# Designing a minibinder against Maturase K from Rotaria

The surface covered by the binder consists of a helix, a neighbouring strand and the loops around them. It belongs to Maturase K from Rotaria, and the sequence shown may be just one domain of that protein. A 64-residue minibinder lays its own helix against the target's helix and pairs its third strand with the target's strand. All structures here are computer models, and every effect on binding is predicted from them rather than measured.

Target sequence: MDPRHLYYTFWNINSRLNHLIVSVNSLQFIIDEEENKELITTLAPHIGLLQVNTWDEIDLREFCNLYSLILARPSSIQLKQIRADTMPNLIYLLLYSNVIFFSPKQLIYDVFSNRFSHLRSARLGYTLVNVLS

Starting binder: MKEKKVEFEFYSEKSKKKYKKTIILESNLSEEKIKKAIDEILDIAEEFAKKNGKFKVDIIYIKQ

This is the structural model for those sequences.
């Protein structure tokens, strides 16, 4: 079931339904448009796969149980939020094309230094724009 | 015996060519040596971006 549908249909009907919703592990959340911040905050710990296809600057630090992260347009702030201590179970990391001014060095260091103990593969794709300064 | 294979792919939109760099990291490399190797590769990517205005970087990590 789509996490949005689960939230809007059942959240806050009663405490038993809320408890049932949050007992589901490894929900898959694909964000194609701007989402309600309260919904994101409520569901974040229960999301196992997160795919963000928008420019929406979602706080990734709330997603502490991810096994898969796919970002189409990560911001510089979001790239700094992809850390092993907040995402210890991450297995797959995919960054698509994005236009950035600086390579995300800390993330790249952490990946290749095996700081992510469960990481099986990562693809960090981005467009580096003329770094004059 | 046990080596980490690190592949870096650089894609130039201007020339429509892929440049592939493969680095084999020994399993016992210190974090400092890994950072230095990464810095050298990223310096190449920045140099390409300066010459081409923009440059697509595609870094691939696969755990063996």
């Amino acid at each position: 079931m789509d996490p949005r549908h689960l939230y809007y249909t059942f959240w806050n009907i009663n405490s038993r339904l809320n408890h049932l919703i949050v007992s589901v592990n490894s929900l898959q959340f694909i964000i194609d448009e701007e989402e309600n911040k309260e919904l994101i905050t409520t569901l974040a710990p229960h999301i196992g796969l997160l795919q963000v296809n928008t420019w929406d600057e979602i706080d990734l630090r709330e997603f502490c149980n991810l096994y898969s992260l796919i970002l189409a347009r990560p911001s510089s702030i979001q790239l700094k939020q992809i850390r092993a201590d907040t995402m210890p179970n991450l297995i797959y990391l995919l960054l698509y094309s994005n236009v950035i001014f600086f390579s995300p060095k800390q993330l790249i260091y952490d990946v290749f230094s095996n700081r992510f103990s469960h990481l099986r593969s990562a693809r960090l794709g981005y467009t580096l724009v003329n770094v004059l300064s | 015996m046990k080596e980490k294979k690190v592949e870096f792919e650089f894609y130039s939109e201007k020339s429509k060519k892929k440049y592939k760099k493969t680095i084999i990291l020994e399993s016992n490399l210190s974090e400092e040596k890994i950072k230095k190797a990464i810095d050298e590769i990223l310096d190449i990517a920045e140099e390409f971006a300066k010459k081409n205005g923009k440059f697509k970087v595609d870094i691939i990590y696969i755990k063996q």

Each design is compared with the parent, the best binder up to that point. Changes are always made in the binder.

## 1. Positions 46 and 55

What follows from Glu46→Asp and Phe55→Ile? Glu46, in the binder's helix, rests against target Leu128, while Phe55, in the third strand, forms a backbone hydrogen bond with it.

The pair is expected to enhance affinity, and this design becomes the parent. Asp46 only grazes Leu128, but Ile55 keeps the backbone bond and adds side-chain packing. A branched aliphatic residue may fit this leucine better, although neither change is tested alone.

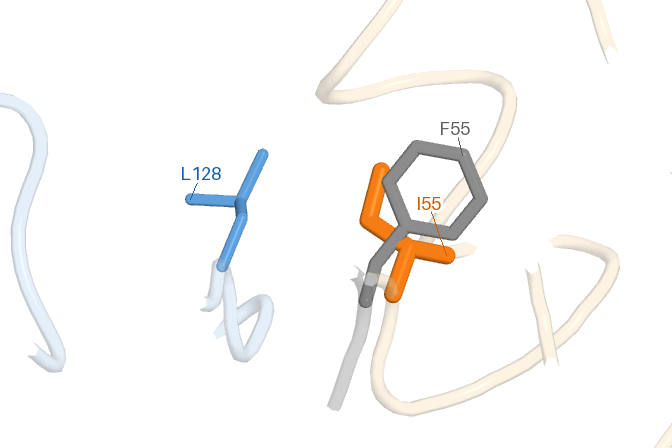
Phe55→Ile beside target Leu128, with the old side chain gray, the new one orange and target residues blue. The close-ups each come from a single predicted structure, whose polar contacts are dashed; the description keeps to bonds found in a majority of the models.

## 2. Position 59

How does Ile59→Gln fare? This third-strand isoleucine touches target Ile108 and Phe112 and bonds to the backbone of Leu124.

The result is a large predicted loss, so the parent stays. Gln59 preserves the backbone bond but gives up both hydrophobic contacts. A polar amide is probably a poor match for this nonpolar patch.

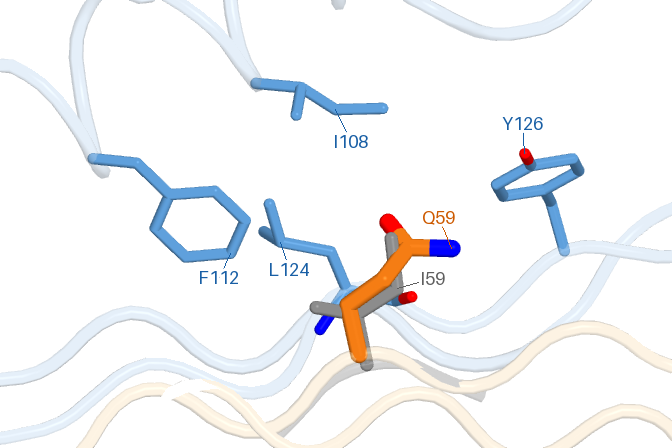
Ile59→Gln with target Ile108, Phe112, Leu124 and Tyr126.

## 3. Positions 31 and 42

What happens when Glu31→Tyr and Leu42→Phe put aromatic rings on the helix? Glu31 touches target Ser113 and forms a salt bridge with Arg115, while Leu42 lies against Lys105.

Predicted binding hardly moves, and the parent is kept. Tyr31 trades the salt bridge for contact with Tyr109, and Phe42 additionally reaches Ile108 and Tyr109. Touching more of the target brings no net benefit here.

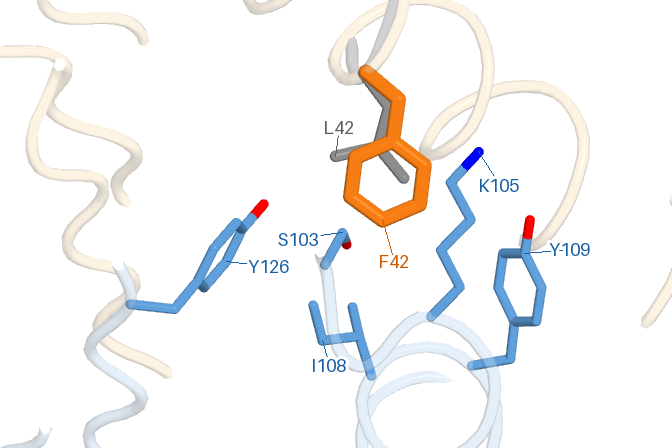
Leu42→Phe with target Lys105, Ile108 and Tyr109.

## 4. Positions 38 and 58

What do Ile38→Val and Asp58→Asn do together? Ile38, in the helix, sits against target Ile108, Tyr109 and Phe112. Asp58, in the third strand, makes a salt bridge with Arg123.

This design outperforms the parent in silico and replaces it. Val38 retains the same partners, Asn58 hydrogen-bonds to Arg123, and binder Asp39 gains a salt bridge with target Lys105. The smaller valine may let the helices settle together, but the credit belongs to the pair.

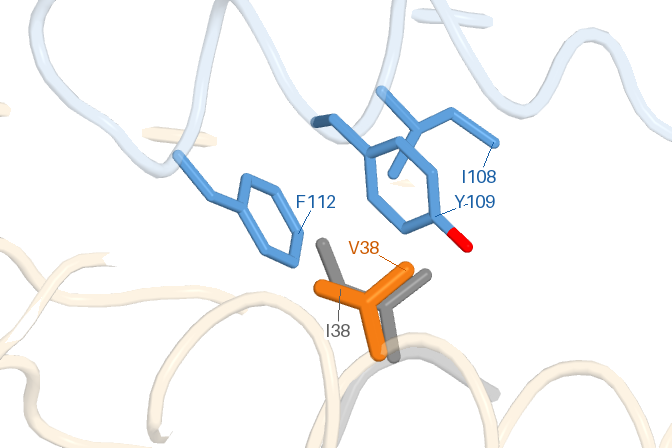
Ile38→Val with target Ile108, Tyr109 and Phe112.

## 5. Position 31

What is the effect of Glu31→Asn? In the parent, this helix glutamate pairs with the positive charge of target Arg115.

Expected affinity is essentially unchanged, and the parent stands. Asn31 loses the salt bridge and only brushes Tyr109 and Ser113. The charge pair seems to contribute little, perhaps because water competes for it.

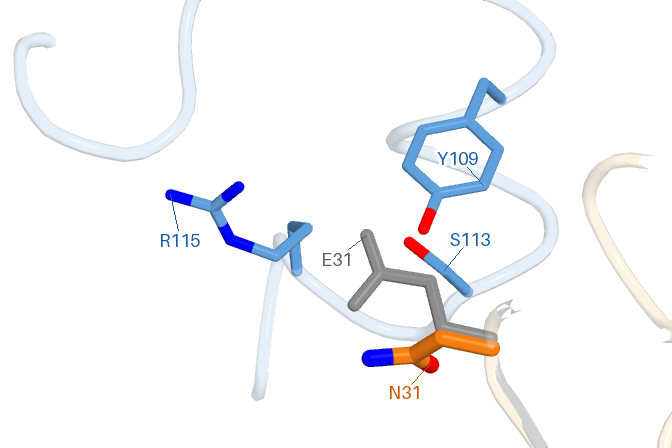
Glu31→Asn with target Tyr109, Ser113 and Arg115.

## 6. Positions 4 and 55

Where do Lys4→Tyr and Ile55→Tyr lead? Lys4, in the first strand, hydrogen-bonds to the backbone of target Phe112. Ile55 meets Leu128 through both backbone and side chain.

Together they are predicted to diminish binding sharply, and neither is kept. Tyr4 touches and hydrogen-bonds to Asn114, while Tyr55 holds the backbone bond but loses the packing against Leu128. The bulky, polar-tipped ring may fit badly at 55, though position 4 could share the blame.

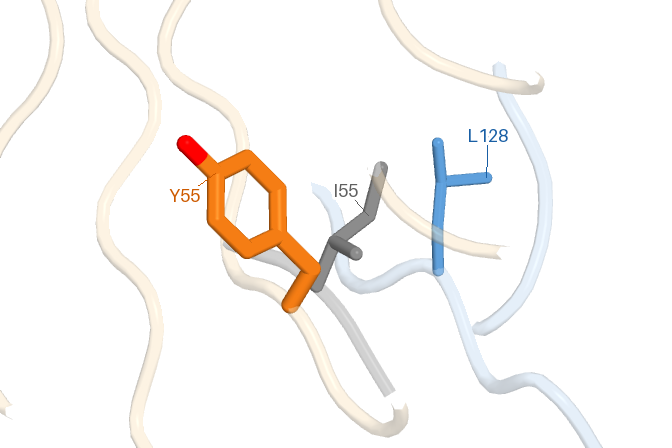
Ile55→Tyr beside target Leu128.

## 7. Positions 55 and 57

How does the third strand respond to Ile55→Tyr and Val57→Tyr? Ile55 and Val57 face target Leu128 and Tyr126 respectively, each making a backbone hydrogen bond and side-chain contact.

The design badly underperforms in silico and is dropped. The binder moves to a different position, and neither tyrosine keeps a consistent hold on the target. Large rings probably disrupt the strand pairing. Both designs containing Tyr55 fare poorly, which makes it a suspect without isolating it.

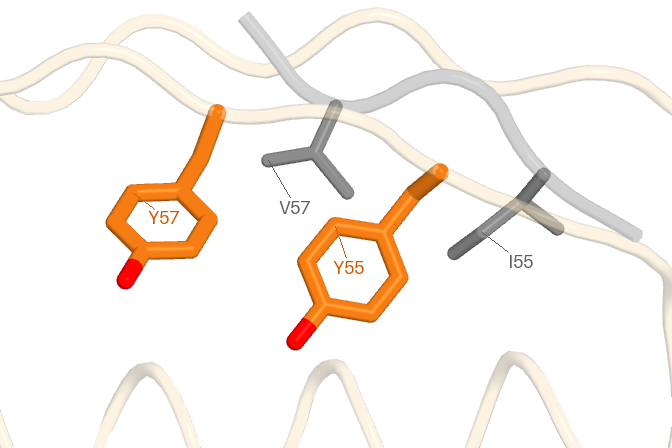
Val57→Tyr and Ile55→Tyr, with the old binder laid onto the new pose and no target residue near enough to draw.

## 8. Position 8

What comes of Phe8→Arg? This first-strand phenylalanine leans against target Phe112.

The change is expected to reduce affinity greatly, so the parent remains. The modelled binder no longer finds a reliable placement, leaving no new contacts to interpret. A charge in this hydrophobic setting plausibly disturbs the interface or the binder's own core.

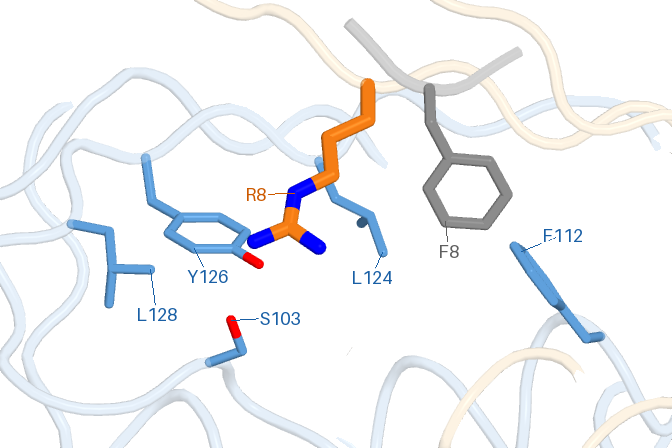
Phe8→Arg, laid onto the parent's pose, with target Phe112, Leu124 and Tyr126.

## 9. Positions 62 and 63

What about Ile62→Arg and Lys63→Leu, at the end of the third strand? Ile62 skims target Arg120. Lys63 lies against Arg120, shares a backbone bond with it, and hydrogen-bonds to Asn114 and the backbone of Ser117.

The prediction is about level with the parent, which is retained. Arg62 makes only glancing contact with Arg120 and Ser121. Leu63 keeps its hold on Arg120 but loses the other hydrogen bonds, suggesting that they matter little.

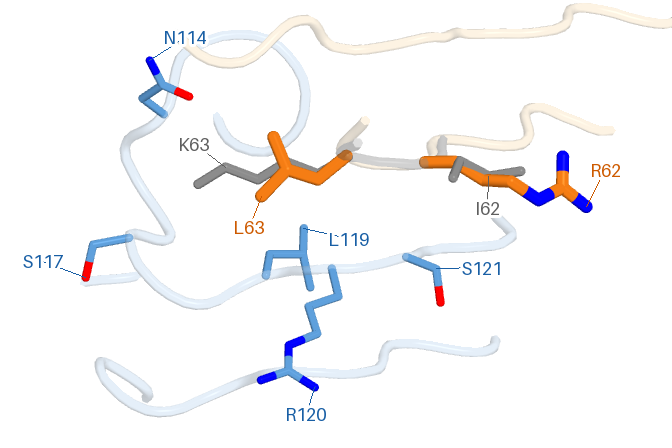
Lys63→Leu and Ile62→Arg with target Asn114, Ser117, Arg120 and Ser121.

## 10. Positions 31 and 61

How do Glu31→Asp and Tyr61→Trp compare with the parent? Glu31 bridges to target Arg115. Tyr61, in the third strand, nestles among Val111, Leu119, Arg120 and Ser121 and bonds to the backbone of Ala122.

Neither a predicted gain nor a loss emerges, and the parent carries on. Asp31 maintains the salt bridge, while Trp61 keeps the tyrosine's contacts and adds Phe112. This site apparently has room for either ring.

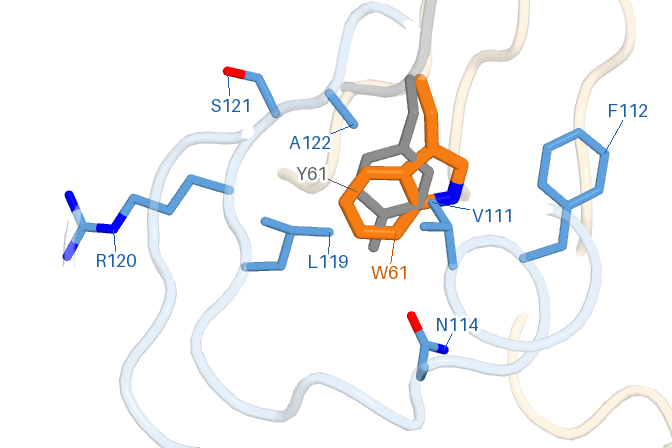
Tyr61→Trp with target Val111, Phe112, Leu119 and Ser121.

## 11. Position 58

What does Asn58→Gln do? The asparagine hydrogen-bonds to target Arg123 across the paired strands.

The design ties with the parent in silico and is not adopted. Gln58 keeps the bond and also lies along the arginine. Either amide seems able to serve this flexible partner.

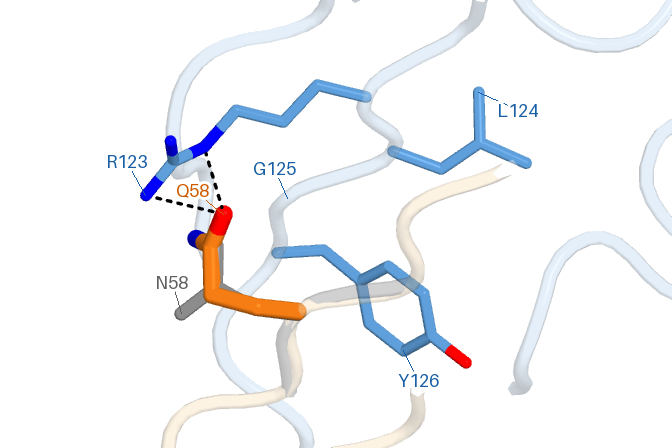
Asn58→Gln with target Arg123 and the adjoining Leu124, Gly125 and Tyr126.

## 12. Positions 59 and 61

What results from Ile59→Trp with Tyr61→Asn? Ile59 contacts target Ile108 and Phe112, while Tyr61 covers Val111, Leu119, Arg120 and Ser121.

The combination brings a predicted loss, and the parent stays. Trp59 adds contact with Leu124 and Tyr126, including a hydrogen bond to the latter. Asn61 touches Phe112 but abandons the tyrosine's side-chain partners. Both backbone bonds survive, so the vacated ring site is a likely cause, though crowding by Trp59 is also possible.

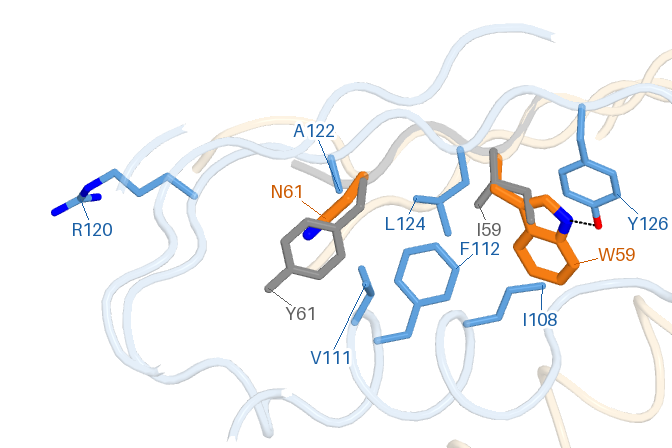
Ile59→Trp and Tyr61→Asn with target Ile108, Val111, Phe112, Leu124 and Tyr126.

## 13. Position 63

What does Lys63→Leu do on its own? The lysine engages target Arg120 and hydrogen-bonds to Asn114 and the backbone of Ser117.

Predicted affinity holds steady, and the parent is unchanged. Leu63 again keeps only the packing and backbone bond with Arg120. Isolating the change supports the inference that the lysine's charged tip is dispensable.

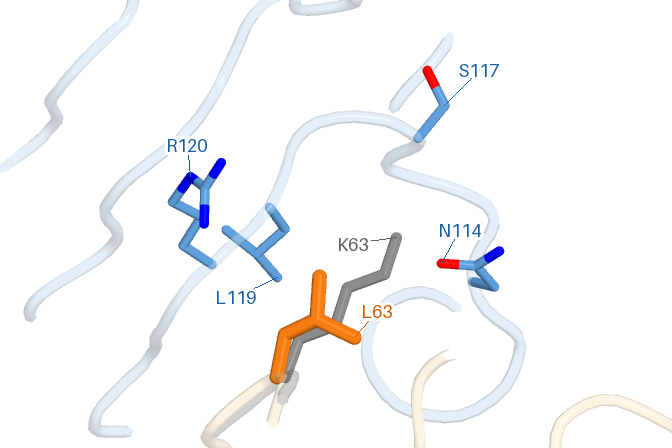
Lys63→Leu with target Asn114, Ser117, Leu119 and Arg120.

## 14. Position 8

How does Phe8→Leu fare? The first-strand ring again starts out against target Phe112.

This change is predicted to boost binding, and the design becomes the parent. Leu8 has no lasting contact with the target, so its own contacts cannot explain the gain. Elsewhere, binder Ile34 picks up target Tyr109, Ala49 reaches Leu128 and Asn58 settles against Arg123. Unlike arginine, leucine keeps the position nonpolar, and its smaller size may let its neighbours seat better.

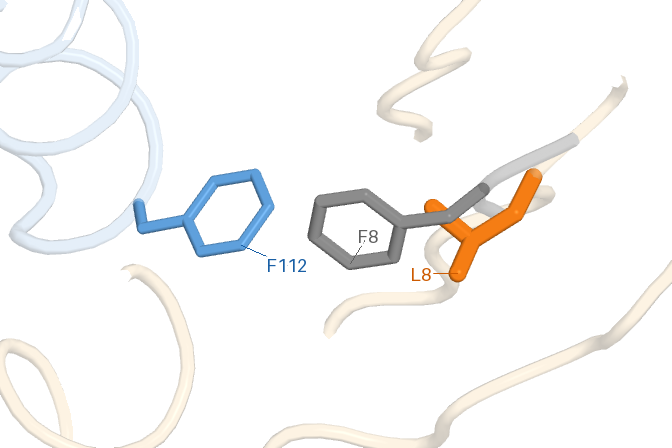
Phe8→Leu near target Phe112.

## 15. Positions 34 and 59

What is the effect of Ile34→Val with Ile59→Phe? Ile34, in the helix, touches target Tyr109, Phe112 and Ser113, while Ile59 meets Ile108 and Phe112.

Expected binding is much the same, so the parent is kept. Val34 retains only Phe112, and Phe59 extends to Tyr126, while binder Val6, Val38 and Ile41 lose touch with Phe112. Gains and losses may cancel. Unlike glutamine, phenylalanine preserves the hydrophobic contacts at 59.

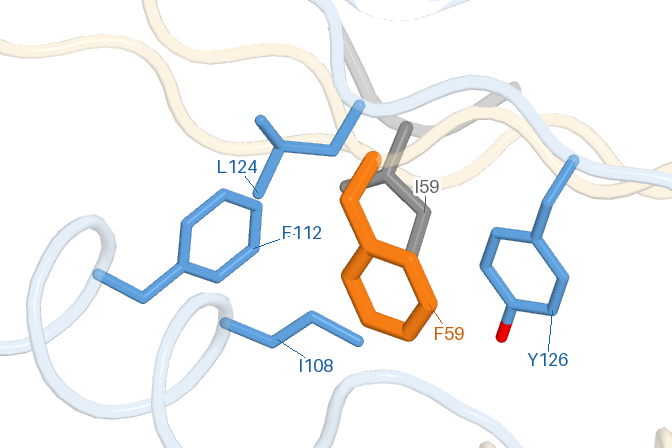
Ile59→Phe with target Ile108, Phe112, Leu124 and Tyr126.

## 16. Positions 35 and 54

What happens with Lys35→Ser and Lys54→Pro? Lys35, in the helix, rests on target Tyr109. Lys54, in the loop before the third strand, lies against Thr127 and Val129.

The two designs are about even in silico, and the parent remains. Ser35 still touches Tyr109, while Pro54 keeps Val129 but loses Thr127. Neither lysine appears essential.

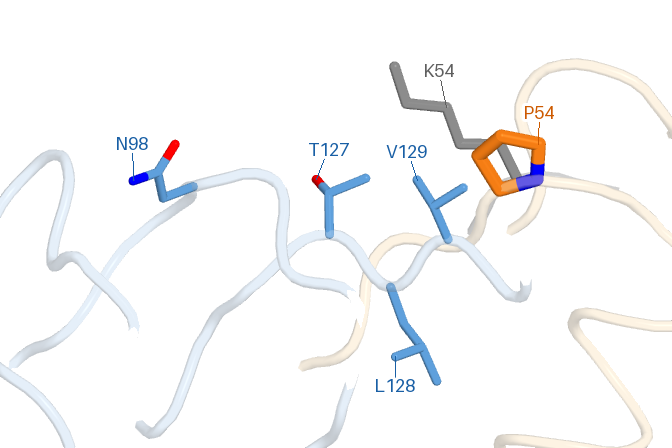
Lys54→Pro with target Thr127, Leu128 and Val129.

## What this target wants from a binder

The best design overall is design 14, which carries Phe8→Leu, Ile38→Val, Glu46→Asp, Phe55→Ile and Asp58→Asn. It shows a large predicted gain over the start, with a confidently modelled interface.

Final binder: MKEKKVELEFYSEKSKKKYKKTIILESNLSEEKIKKAVDEILDIADEFAKKNGKIKVNIIYIKQ

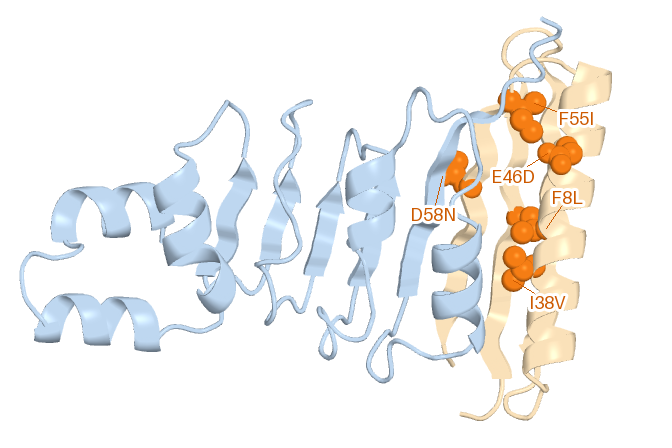
The final complex, with the target pale blue, the binder pale orange and side chains that differ from the start as orange spheres.

The predictions favor a binder strand whose backbone pairs with target Arg120, Ala122, Leu124, Tyr126 and Leu128. Along it, they favor compact branched residues at binder positions 55 and 57, a hydrophobic residue at 59 facing Ile108 and Phe112, and an aromatic ring at 61 beside Val111 and Leu119. Either asparagine or glutamine at 58 suits Arg123.

Against the target's helix, they favor nonpolar side chains at binder positions 34 and 38, covering Tyr109 and Phe112, with leucine nearby at position 8. Binder positions 31, 35, 54, 62 and 63 appear tolerant, and extra contacts alone do not ensure a predicted gain.

The changes to avoid are arginine at 8 and glutamine at 59. With less certainty, because they appear only in pairs, the predictions also disfavor tyrosine at 55 or 57 and giving up the ring at 61.